Biochemist: The target is UPF0102 protein KC678_05415, from a Candidatus Dojkabacteria bacterium.

Target sequence: MDTRLQGGVFEYIACKYLQRKGYKLIQKNFYTKVGEIDLIFKDKDLTIFVEVKGLTKSFNNLLETVSKRKKKRLLATIYKWLLVNNKQDTFWRIDFLGIILKENKYIVTHIQNIDMNSI

Starting antibody Fv, numbered sequentially along each chain: VH: QVQLVQSGAEVKKPGASVKVSCKVSGYTLSNAVVHWVRQAPGKGLEWMGGFESQIDETIYAQKFQGRVTMTEDTSTDTAYMELSSLRSEDTAVYYCATEFMEGDIIYTDRPWGRGTLVTVSS VL: QSALTQPPSASGSPGQSVTISCTGTSSDVGRYNFVSWYQQHPGKAPKLMIYEDFNRASGVPDRFSGSKSGNTASLTVSGLQAEDEADYYCSSYNLFTETTVFGTGTKVTVL

A model of the two together, with the target as the first chain:
Amino acid sequence: MDTRLQGGVFEYIACKYLQRKGYKLIQKNFYTKVGEIDLIFKDKDLTIFVEVKGLTKSFNNLLETVSKRKKKRLLATIYKWLLVNNKQDTFWRIDFLGIILKENKYIVTHIQNIDMNSI
Amino acid sequence: QVQLVQSGAEVKKPGASVKVSCKVSGYTLSNAVVHWVRQAPGKGLEWMGGFESQIDETIYAQKFQGRVTMTEDTSTDTAYMELSSLRSEDTAVYYCATEFMEGDIIYTDRPWGRGTLVTVSS
Amino acid sequence: QSALTQPPSASGSPGQSVTISCTGTSSDVGRYNFVSWYQQHPGKAPKLMIYEDFNRASGVPDRFSGSKSGNTASLTVSGLQAEDEADYYCSSYNLFTETTVFGTGTKVTVL
């Protein structure tokens, strides 16, 4: 099955998960020439940039599934989004959502406020 | 197994209100989004709105804004939909349907109640 | 809130395929929308067949498949059987508004 089609389902599940936590969707799929942000949410005045990954099995350290190169591209893309939206001086964070489908359910692992300086 | 048990059929006069109940069993209502959908005789499905229990938020379809109220009682796991200022065109079967999320788990099942017939006649 | 457009009816003989379209605007059926399909037999509540555009619900045979292209979603029922005779509704969930819109419905007849 096409990985892009599977990714769409995981982004839907991520949206439902975050919306049920009370966050509001700002944008889905922001692209630049150097990278992409999967989802952008807000919690009041806090902007939350979300990376979504579908997983075939459980991992103890989900951050290890994101390469150092991808982390740098993500951060560059985030700074571009902040600039375009005039939000350079506002609070923001990066979250990671790992999603596993098992039988009739999706299991979400949500890691809040990941530290990009550990690249 | 999740079951949705709806209140019985009702006959109402134009201008009255009706309150339909939907009791959830096999799962807790606090982990649900409850949708209300109606179907007039011989017609299609029409979404009326939904109530998100975990964040206590309700979204109504624009057509019903101002006439519909959706509430819940988590102590009895019962959701309610009240439609006011009834007209003959509100004659329909009213369904509840649910989606469930418990902690970090999102279920793919969307169980439906069997429906409640509301007849509005003079 | 406009209903999504579906053909009023579709028919096929046993063993054939039937495809049902569900069309809206880019804000009704697009990248921020997720489409589900429901089957409804007379006197019964709707039953979820396909969710999030392509995914079969638990217990649904693989002869049911969903697709989405542009502003149109489609349900295909292959290997048509007598029990497939029912009404079929699409629904579209909008991620921004968190609202749902149903299609107008399609009556499938098995000849």
């Amino acid at each position: 099955m096409d990985t892009r089609l599977q990714g769409g389902v995981f982004e839907y599940i991520a949206c439902k998960y975050l919306q049920r936590k009370g966050y509001k969707l700002i944008q889905k799929n922001f692209y630049t020439k150097v990278g992409e942000i999967d989802l952008i949410f807000k919690d009041k005045d806090l902007t939350i940039f979300v990376e979504v990954k579908g997983l075939t099995k459980s991992f103890n350290n989900l951050l290890e599934t994101v390469s150092k190169r991808k982390k740098k591209r993500l951060l560059a893309t985030i700074y571009k989004w902040l600039l375009v939206n005039n939000k350079q001086d506002t609070f923001w964070r990066i979250d990671f959502l790992g999603i596993i489908l098992k039988e009739n359910k999706y299991i979400v692992t949500h890691i809040q406020n990941i530290d990009m300086n550990s690249i | 197994q999740v079951q949705l048990v709806q209140s019985g059929a009702e006959v109402k006069k134009p201008g009255a209100s009706v309150k339909v109940s939907c009791k959830v069993s096999g799962y807790t209502l606090s982990n649900a989004v409850v949708h209300w959908v109606r179907q007039a005789p011989g017609k299609g499905l029409e979404w009326m709105g939904g109530f998100e229990s975990q964040i206590d938020e309700t979204i109504y379809a624009q057509k019903f804004q101002g006439r519909v109220t959706m509430t819940e009682d988590t102590s009895t796991d019962t959701a309610y939909m009240e439609l006011s200022s009834l007209r003959s065109e509100d004659t329909a079967v009213y369904y509840c349907a649910t989606e469930f999320m418990e902690g970090d788990i999102i279920y793919t099942d969307r169980p439906w109640g069997r429906g409640t017939l509301v007849t509005v006649s003079s | 809130q406009s209903a999504l457009t579906q053909p009023p009816s579709a028919s096929g003989s046993p063993g054939q395929s039937v495809t049902i379209s569900c069309t809206g605007t880019s804000s009704d059926v697009g990248r921020y929308n997720f489409v589900s399909w429901y089957q409804q037999h007379p006197g019964k509540a709707p039953k979820l067949m396909i969710y999030e555009d392509f995914n079969r619900a638990s217990g649904v045979p693989d002869r049911f498949s969903g697709s989405k292209s542009g502003n149109t979603a489609s349900l295909t029922v292959s290997g048509l059987q007598a029990e497939d005779e029912a009404d079929y509704y699409c629904s579209s969930y909008n991620l921004f508004t968190e609202t749902t819109v149903f299609g107008t419905g399609t009556k499938v007849t098995v000849l």

Structural biologist: Every structure and every effect on binding described here is a computed prediction, not a measurement.

Biochemist: What does heavy-chain Thr108Arg do?

Structural biologist: Predicted affinity holds about level, so the starting design remains the running best. In CDR-H3, arginine keeps threonine's backbone pairing with target Asn104 and its contact with Tyr106. The pose shifts and another hydrogen bond to Asn104 disappears, apparently at little net cost.

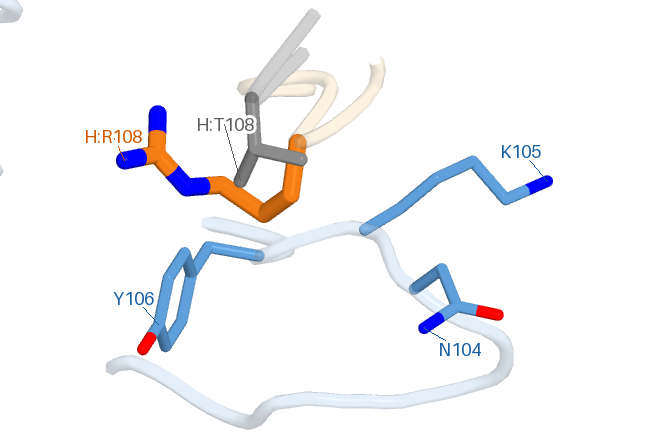
Heavy-chain Thr108Arg beside target Asn104, Lys105 and Tyr106, with the old side chain gray, the new one orange and target residues blue. Throughout, dashed lines are the polar contacts of just the one model drawn; the description keeps to bonds found in a majority of the models.

Biochemist: And heavy-chain Gly103Leu + Asp109Asn with light-chain Tyr32Phe + Phe96Leu?

Structural biologist: Predicted affinity falls steeply, and the complex cannot be placed reliably. Previously, Gly103 grazed target Tyr17 and Lys21, Asp109 hydrogen-bonded to Asn104, Tyr32 met Lys28, and Phe96 covered Leu25 and Ile26. No single mutation can be blamed.

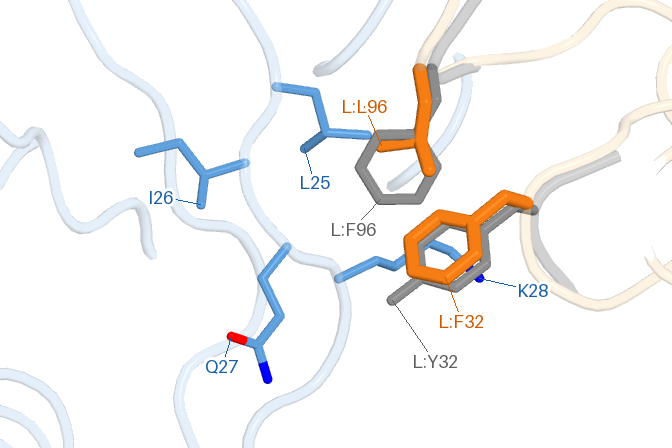
Light-chain Phe96Leu and Tyr32Phe near target Leu25, Ile26, Gln27 and Lys28.

Biochemist: What about light-chain Tyr93Leu alone?

Structural biologist: It brings a large fall in predicted affinity, with no dependable binding arrangement. This CDR-L3 tyrosine lies against Tyr12 and Lys16 on a target helix and hydrogen-bonds to Gln19. Leucine lacks both the ring and the hydroxyl, and either could matter.

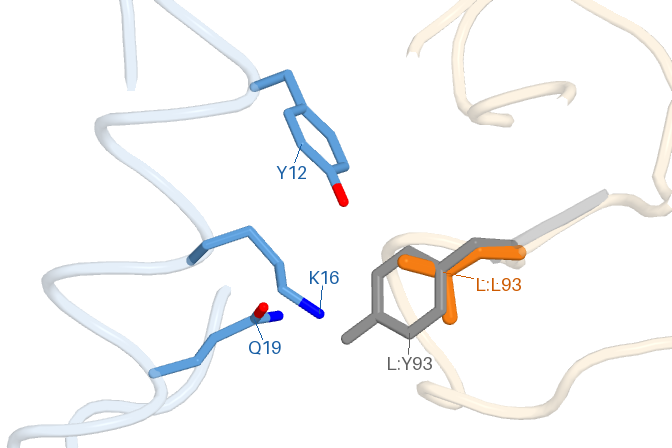
Light-chain Tyr93Leu, laid onto the earlier design's pose, with target Tyr12, Lys16 and Gln19.

Biochemist: How does light-chain Tyr32His fare?

Structural biologist: Predicted affinity is essentially unchanged. The CDR-L1 tyrosine rests against target Lys28, which the smaller histidine only brushes. That contact seems to contribute little, and the running best keeps tyrosine.

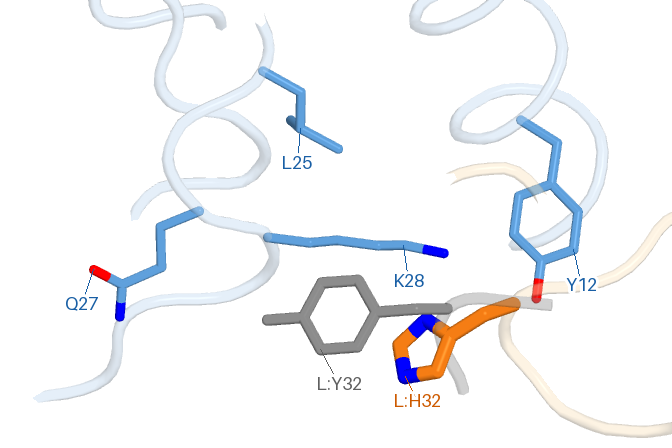
Light-chain Tyr32His near target Tyr12, Leu25, Gln27 and Lys28.

Biochemist: What happens with heavy-chain Ile106Gln?

Structural biologist: Predicted affinity falls sharply. Isoleucine in CDR-H3 sits against target Ile13 and Tyr17. Glutamine retains the Ile13 contact and the backbone pairing with Tyr106, but trades Tyr17 for a hydrogen bond to Arg20. A polar amide is probably a poor fit for this hydrophobic patch, even with a bonding partner.

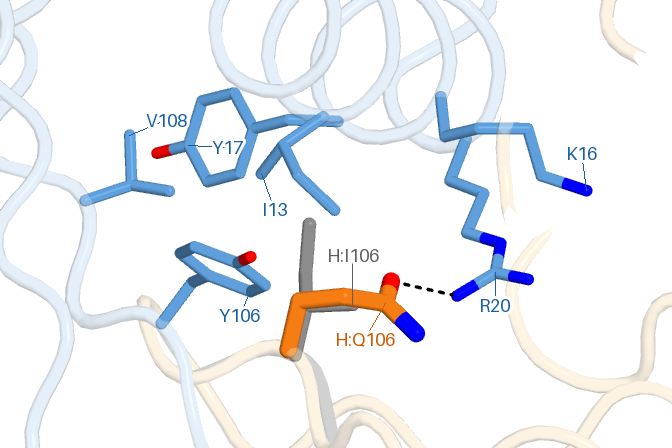
Heavy-chain Ile106Gln among target Ile13, Lys16, Tyr17, Arg20, Tyr106 and Val108.

Biochemist: Take heavy-chain Asp104Gln + Ile105Phe + Asp109Trp with light-chain Phe34Ile.

Structural biologist: Predicted affinity falls a long way, leaving no trustworthy model of the complex. Asp104 had hydrogen-bonded to target Tyr17 and paired backbones with Val108. Ile105 touched Lys105, Asp109 bonded to Asn104, and Phe34 met Gly8 and Tyr12. Disturbing so much of CDR-H3 along the target's strand may be responsible, but the effects cannot be separated.

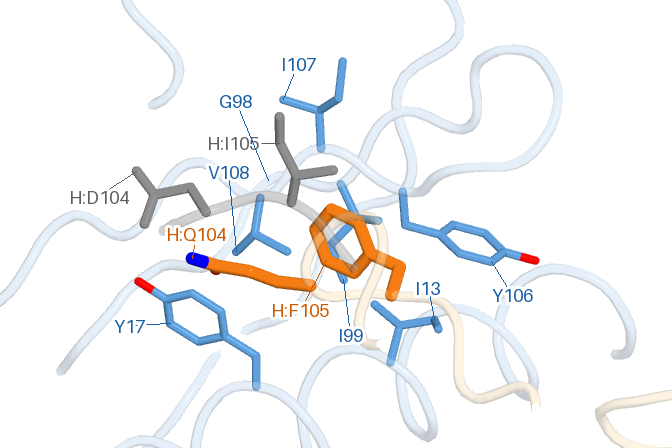
Heavy-chain Asp104Gln and Ile105Phe, laid onto the earlier design's pose, near target Ile13, Tyr17, Tyr106 and Val108.

Biochemist: And heavy-chain Thr108Ser + Asp109Gly with light-chain Asn55Met + Tyr93Arg?

Structural biologist: The fall in predicted affinity is again large, and the docking is uncertain. Thr108 and Asp109 both bonded to target Asn104, while Asn55 hardly reached Val9. Losing Tyr93 from the helix is a plausible cause, given the leucine variant, though it is not isolated here.

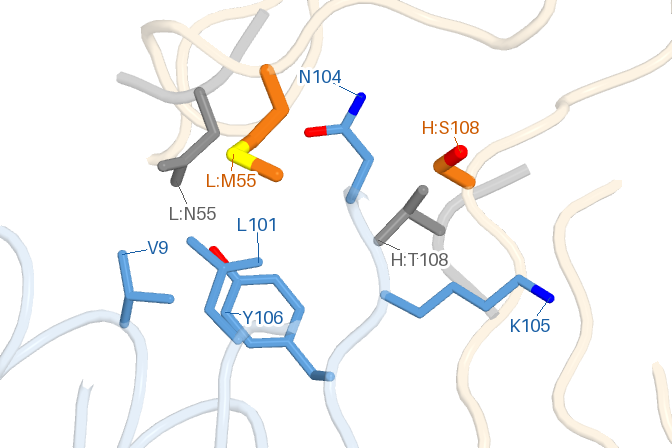
Heavy-chain Thr108Ser and light-chain Asn55Met near target Val9, Leu101, Asn104, Lys105 and Tyr106.

Biochemist: What comes of heavy-chain Met101Ala?

Structural biologist: Predicted affinity falls. This CDR-H3 methionine spans target Tyr17, Arg20 and Lys21, whereas alanine reaches only Arg20. A long, flexible nonpolar side chain likely suits the ring and the hydrocarbon stems of those basic residues.

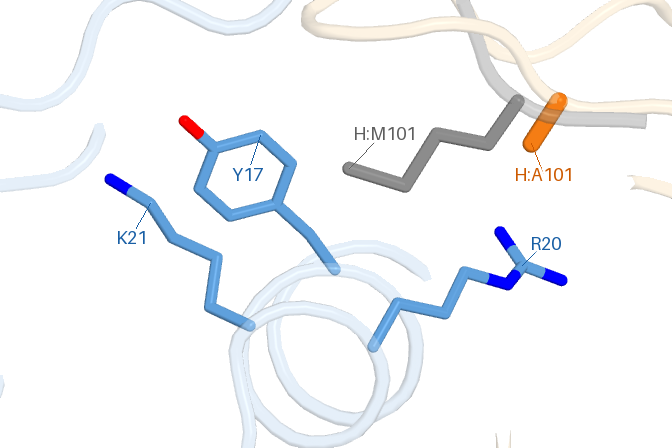
Heavy-chain Met101Ala against target Tyr17, Arg20 and Lys21.

Biochemist: What about light-chain Glu98Gln?

Structural biologist: Predicted affinity rises, making this variant the running best. The CDR-L3 glutamate contacted target Gln19 and formed a salt bridge with Lys24. Glutamine loses the bridge and only skims Gln19, so the contacts do not explain the gain.

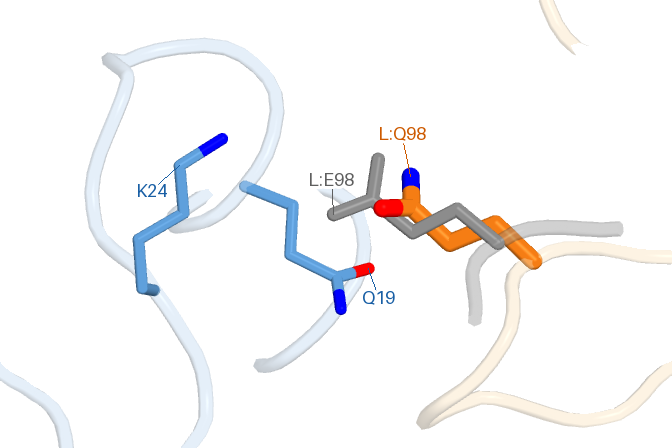
Light-chain Glu98Gln near target Gln19 and Lys24.

Biochemist: On that background, what does light-chain Phe34Val + Phe96Ala do?

Structural biologist: Predicted affinity rises, and both mutations enter the running best. Valine in CDR-L1 keeps target Tyr12 but releases Gly8, while alanine gives up Leu25. Elsewhere, heavy-chain Met101 gains contact with target Lys21, and the Gly103 backbone hydrogen-bonds to that lysine. Less bulk may let the antibody settle differently, but neither mutation earns the credit alone.

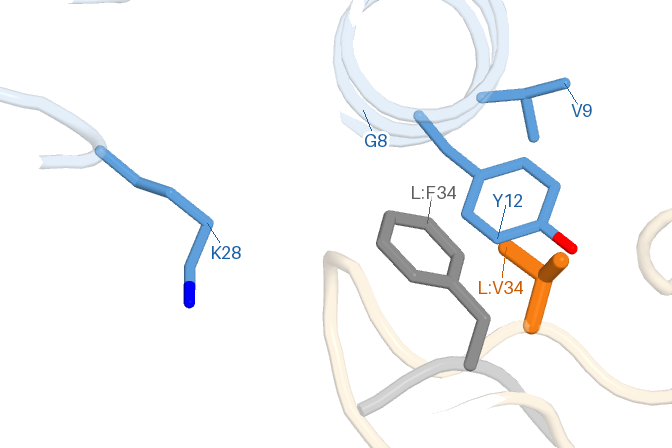
Light-chain Phe34Val near target Gly8, Val9, Tyr12 and Lys28.

Biochemist: Then light-chain Val34Trp?

Structural biologist: Here predicted affinity falls. Tryptophan adds target Gly8 and Val9 to the Tyr12 contact. However, light-chain Arg31 and Tyr32 lose their bonds to target Glu11, and heavy-chain Gly103 loses its bond to Lys21. The large ring may nudge the surrounding loops away, so valine stays.

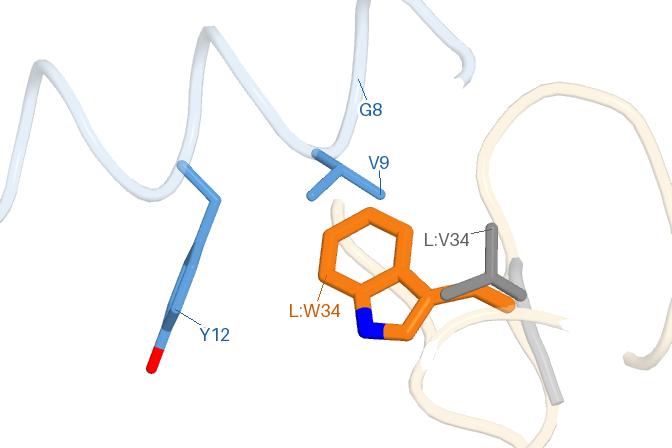
Light-chain Val34Trp with target Gly8, Val9 and Tyr12, the old binder laid onto the new pose.

Biochemist: How about light-chain Tyr93Ile?

Structural biologist: Predicted affinity falls heavily. In the running best, tyrosine's steady partner is target Tyr12, which isoleucine also touches. Further off, heavy-chain Glu57 and Glu99 lose salt bridges to target Lys24 and Arg20. Together with the leucine variant, this suggests that tyrosine helps seat the antibody in a way branched aliphatic groups cannot.

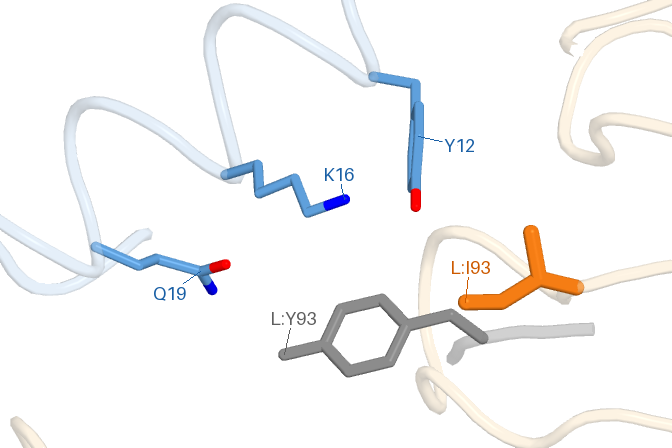
Light-chain Tyr93Ile beside target Tyr12, Lys16 and Gln19.

Biochemist: And heavy-chain Glu52Ile + Gly103Leu with light-chain Arg31Leu + Leu95Thr?

Structural biologist: This combination makes predicted affinity fall. Ile52 loses the salt bridge to target Arg20, Leu103 the backbone bond to Lys21, and Leu31 the bridge to Glu11, meeting Arg4 and Leu5 instead. Thr95 preserves leucine's contacts and adds a hydrogen bond to Lys28. The lost polar interactions may outweigh that addition, though individual effects are unknown.

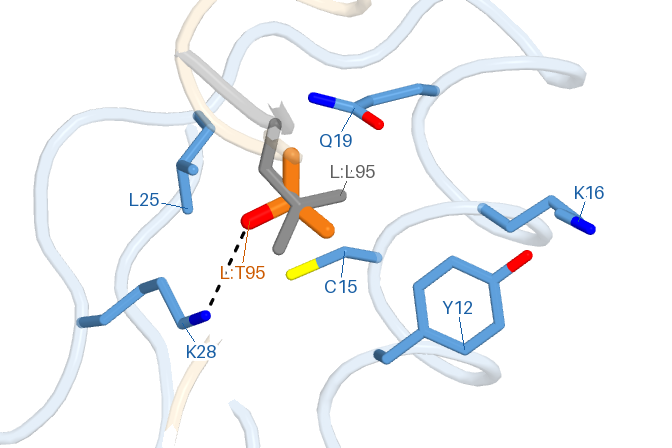
Light-chain Leu95Thr among target Tyr12, Cys15, Lys16, Gln19, Leu25 and Lys28.

Biochemist: What of heavy-chain Thr108Pro with light-chain Asn33Asp + Asp53Leu + Ala96Phe?

Structural biologist: Predicted affinity rises, and all four join the running best. Proline still touches target Asn104 but gives up threonine's hydrogen bonds and Tyr106 contact. Asp33 comes just within reach of Lys28. Leu53 in CDR-L2 settles against Val9, which aspartate only grazed, and the restored Phe96 meets Leu25 and Gln27. Added nonpolar contact may offset the lost bonds, including those to Glu11, but no mutation is isolated.

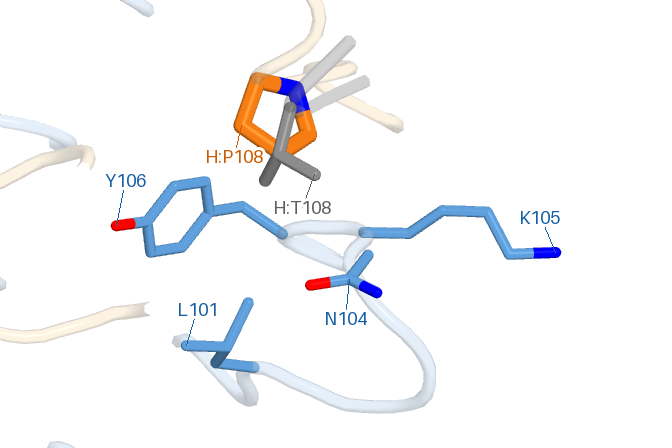
Heavy-chain Thr108Pro near target Leu101, Asn104, Lys105 and Tyr106.

Biochemist: And heavy-chain Gln54Asp?

Structural biologist: Predicted affinity hardly moves, so glutamine stays. Both residues sit in CDR-H2 at the fringe of target Arg20, and the new negative charge forms no salt bridge.

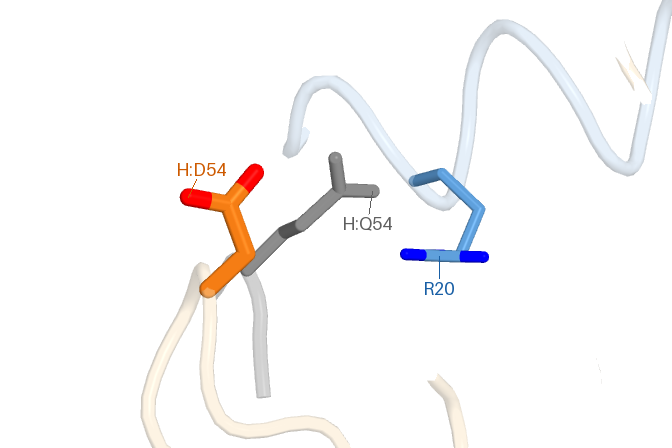
Heavy-chain Gln54Asp near target Arg20.

Biochemist: Which design is best overall?

Structural biologist: The one with heavy-chain Thr108Pro and light-chain Asn33Asp + Phe34Val + Asp53Leu + Glu98Gln. Its predicted affinity is far above the starting design's, and its interface is confidently modelled.

Its sequence: VH: QVQLVQSGAEVKKPGASVKVSCKVSGYTLSNAVVHWVRQAPGKGLEWMGGFESQIDETIYAQKFQGRVTMTEDTSTDTAYMELSSLRSEDTAVYYCATEFMEGDIIYPDRPWGRGTLVTVSS VL: QSALTQPPSASGSPGQSVTISCTGTSSDVGRYDVVSWYQQHPGKAPKLMIYELFNRASGVPDRFSGSKSGNTASLTVSGLQAEDEADYYCSSYNLFTQTTVFGTGTKVTVL

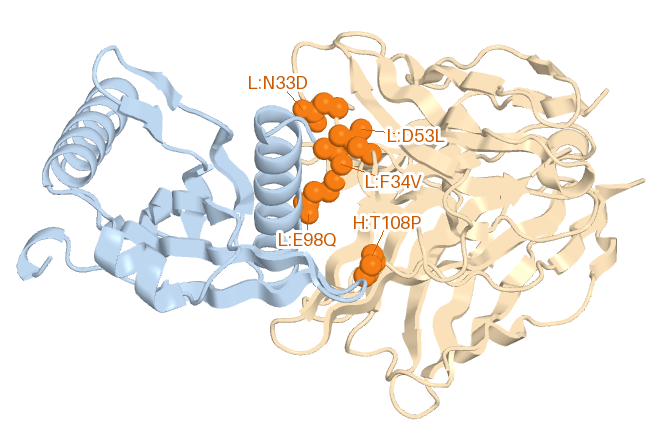
The final complex, with the target pale blue, the binder pale orange and side chains that differ from the start as orange spheres.

Biochemist: So what does this target want from a binder?

Structural biologist: The predictions favor nonpolar cover for its helix: tyrosine at light-chain 93 against Tyr12 and Lys16, isoleucine at heavy-chain 106 against Tyr17, and methionine at heavy-chain 101 across Tyr17, Arg20 and Lys21. The best model also pairs the CDR-H3 backbone with target Tyr106 and Val108, sets heavy-chain Glu57, Glu99 and Asp104 against the target's basic residues, and covers Val9 with light-chain Leu53, although these features are not tested singly.

At light-chain 98, the predictions prefer neutral glutamine to glutamate, and at 34, compact valine to tryptophan. They argue against aliphatic replacements for light-chain Tyr93, a polar amide at heavy-chain 106, and trimming heavy-chain Met101.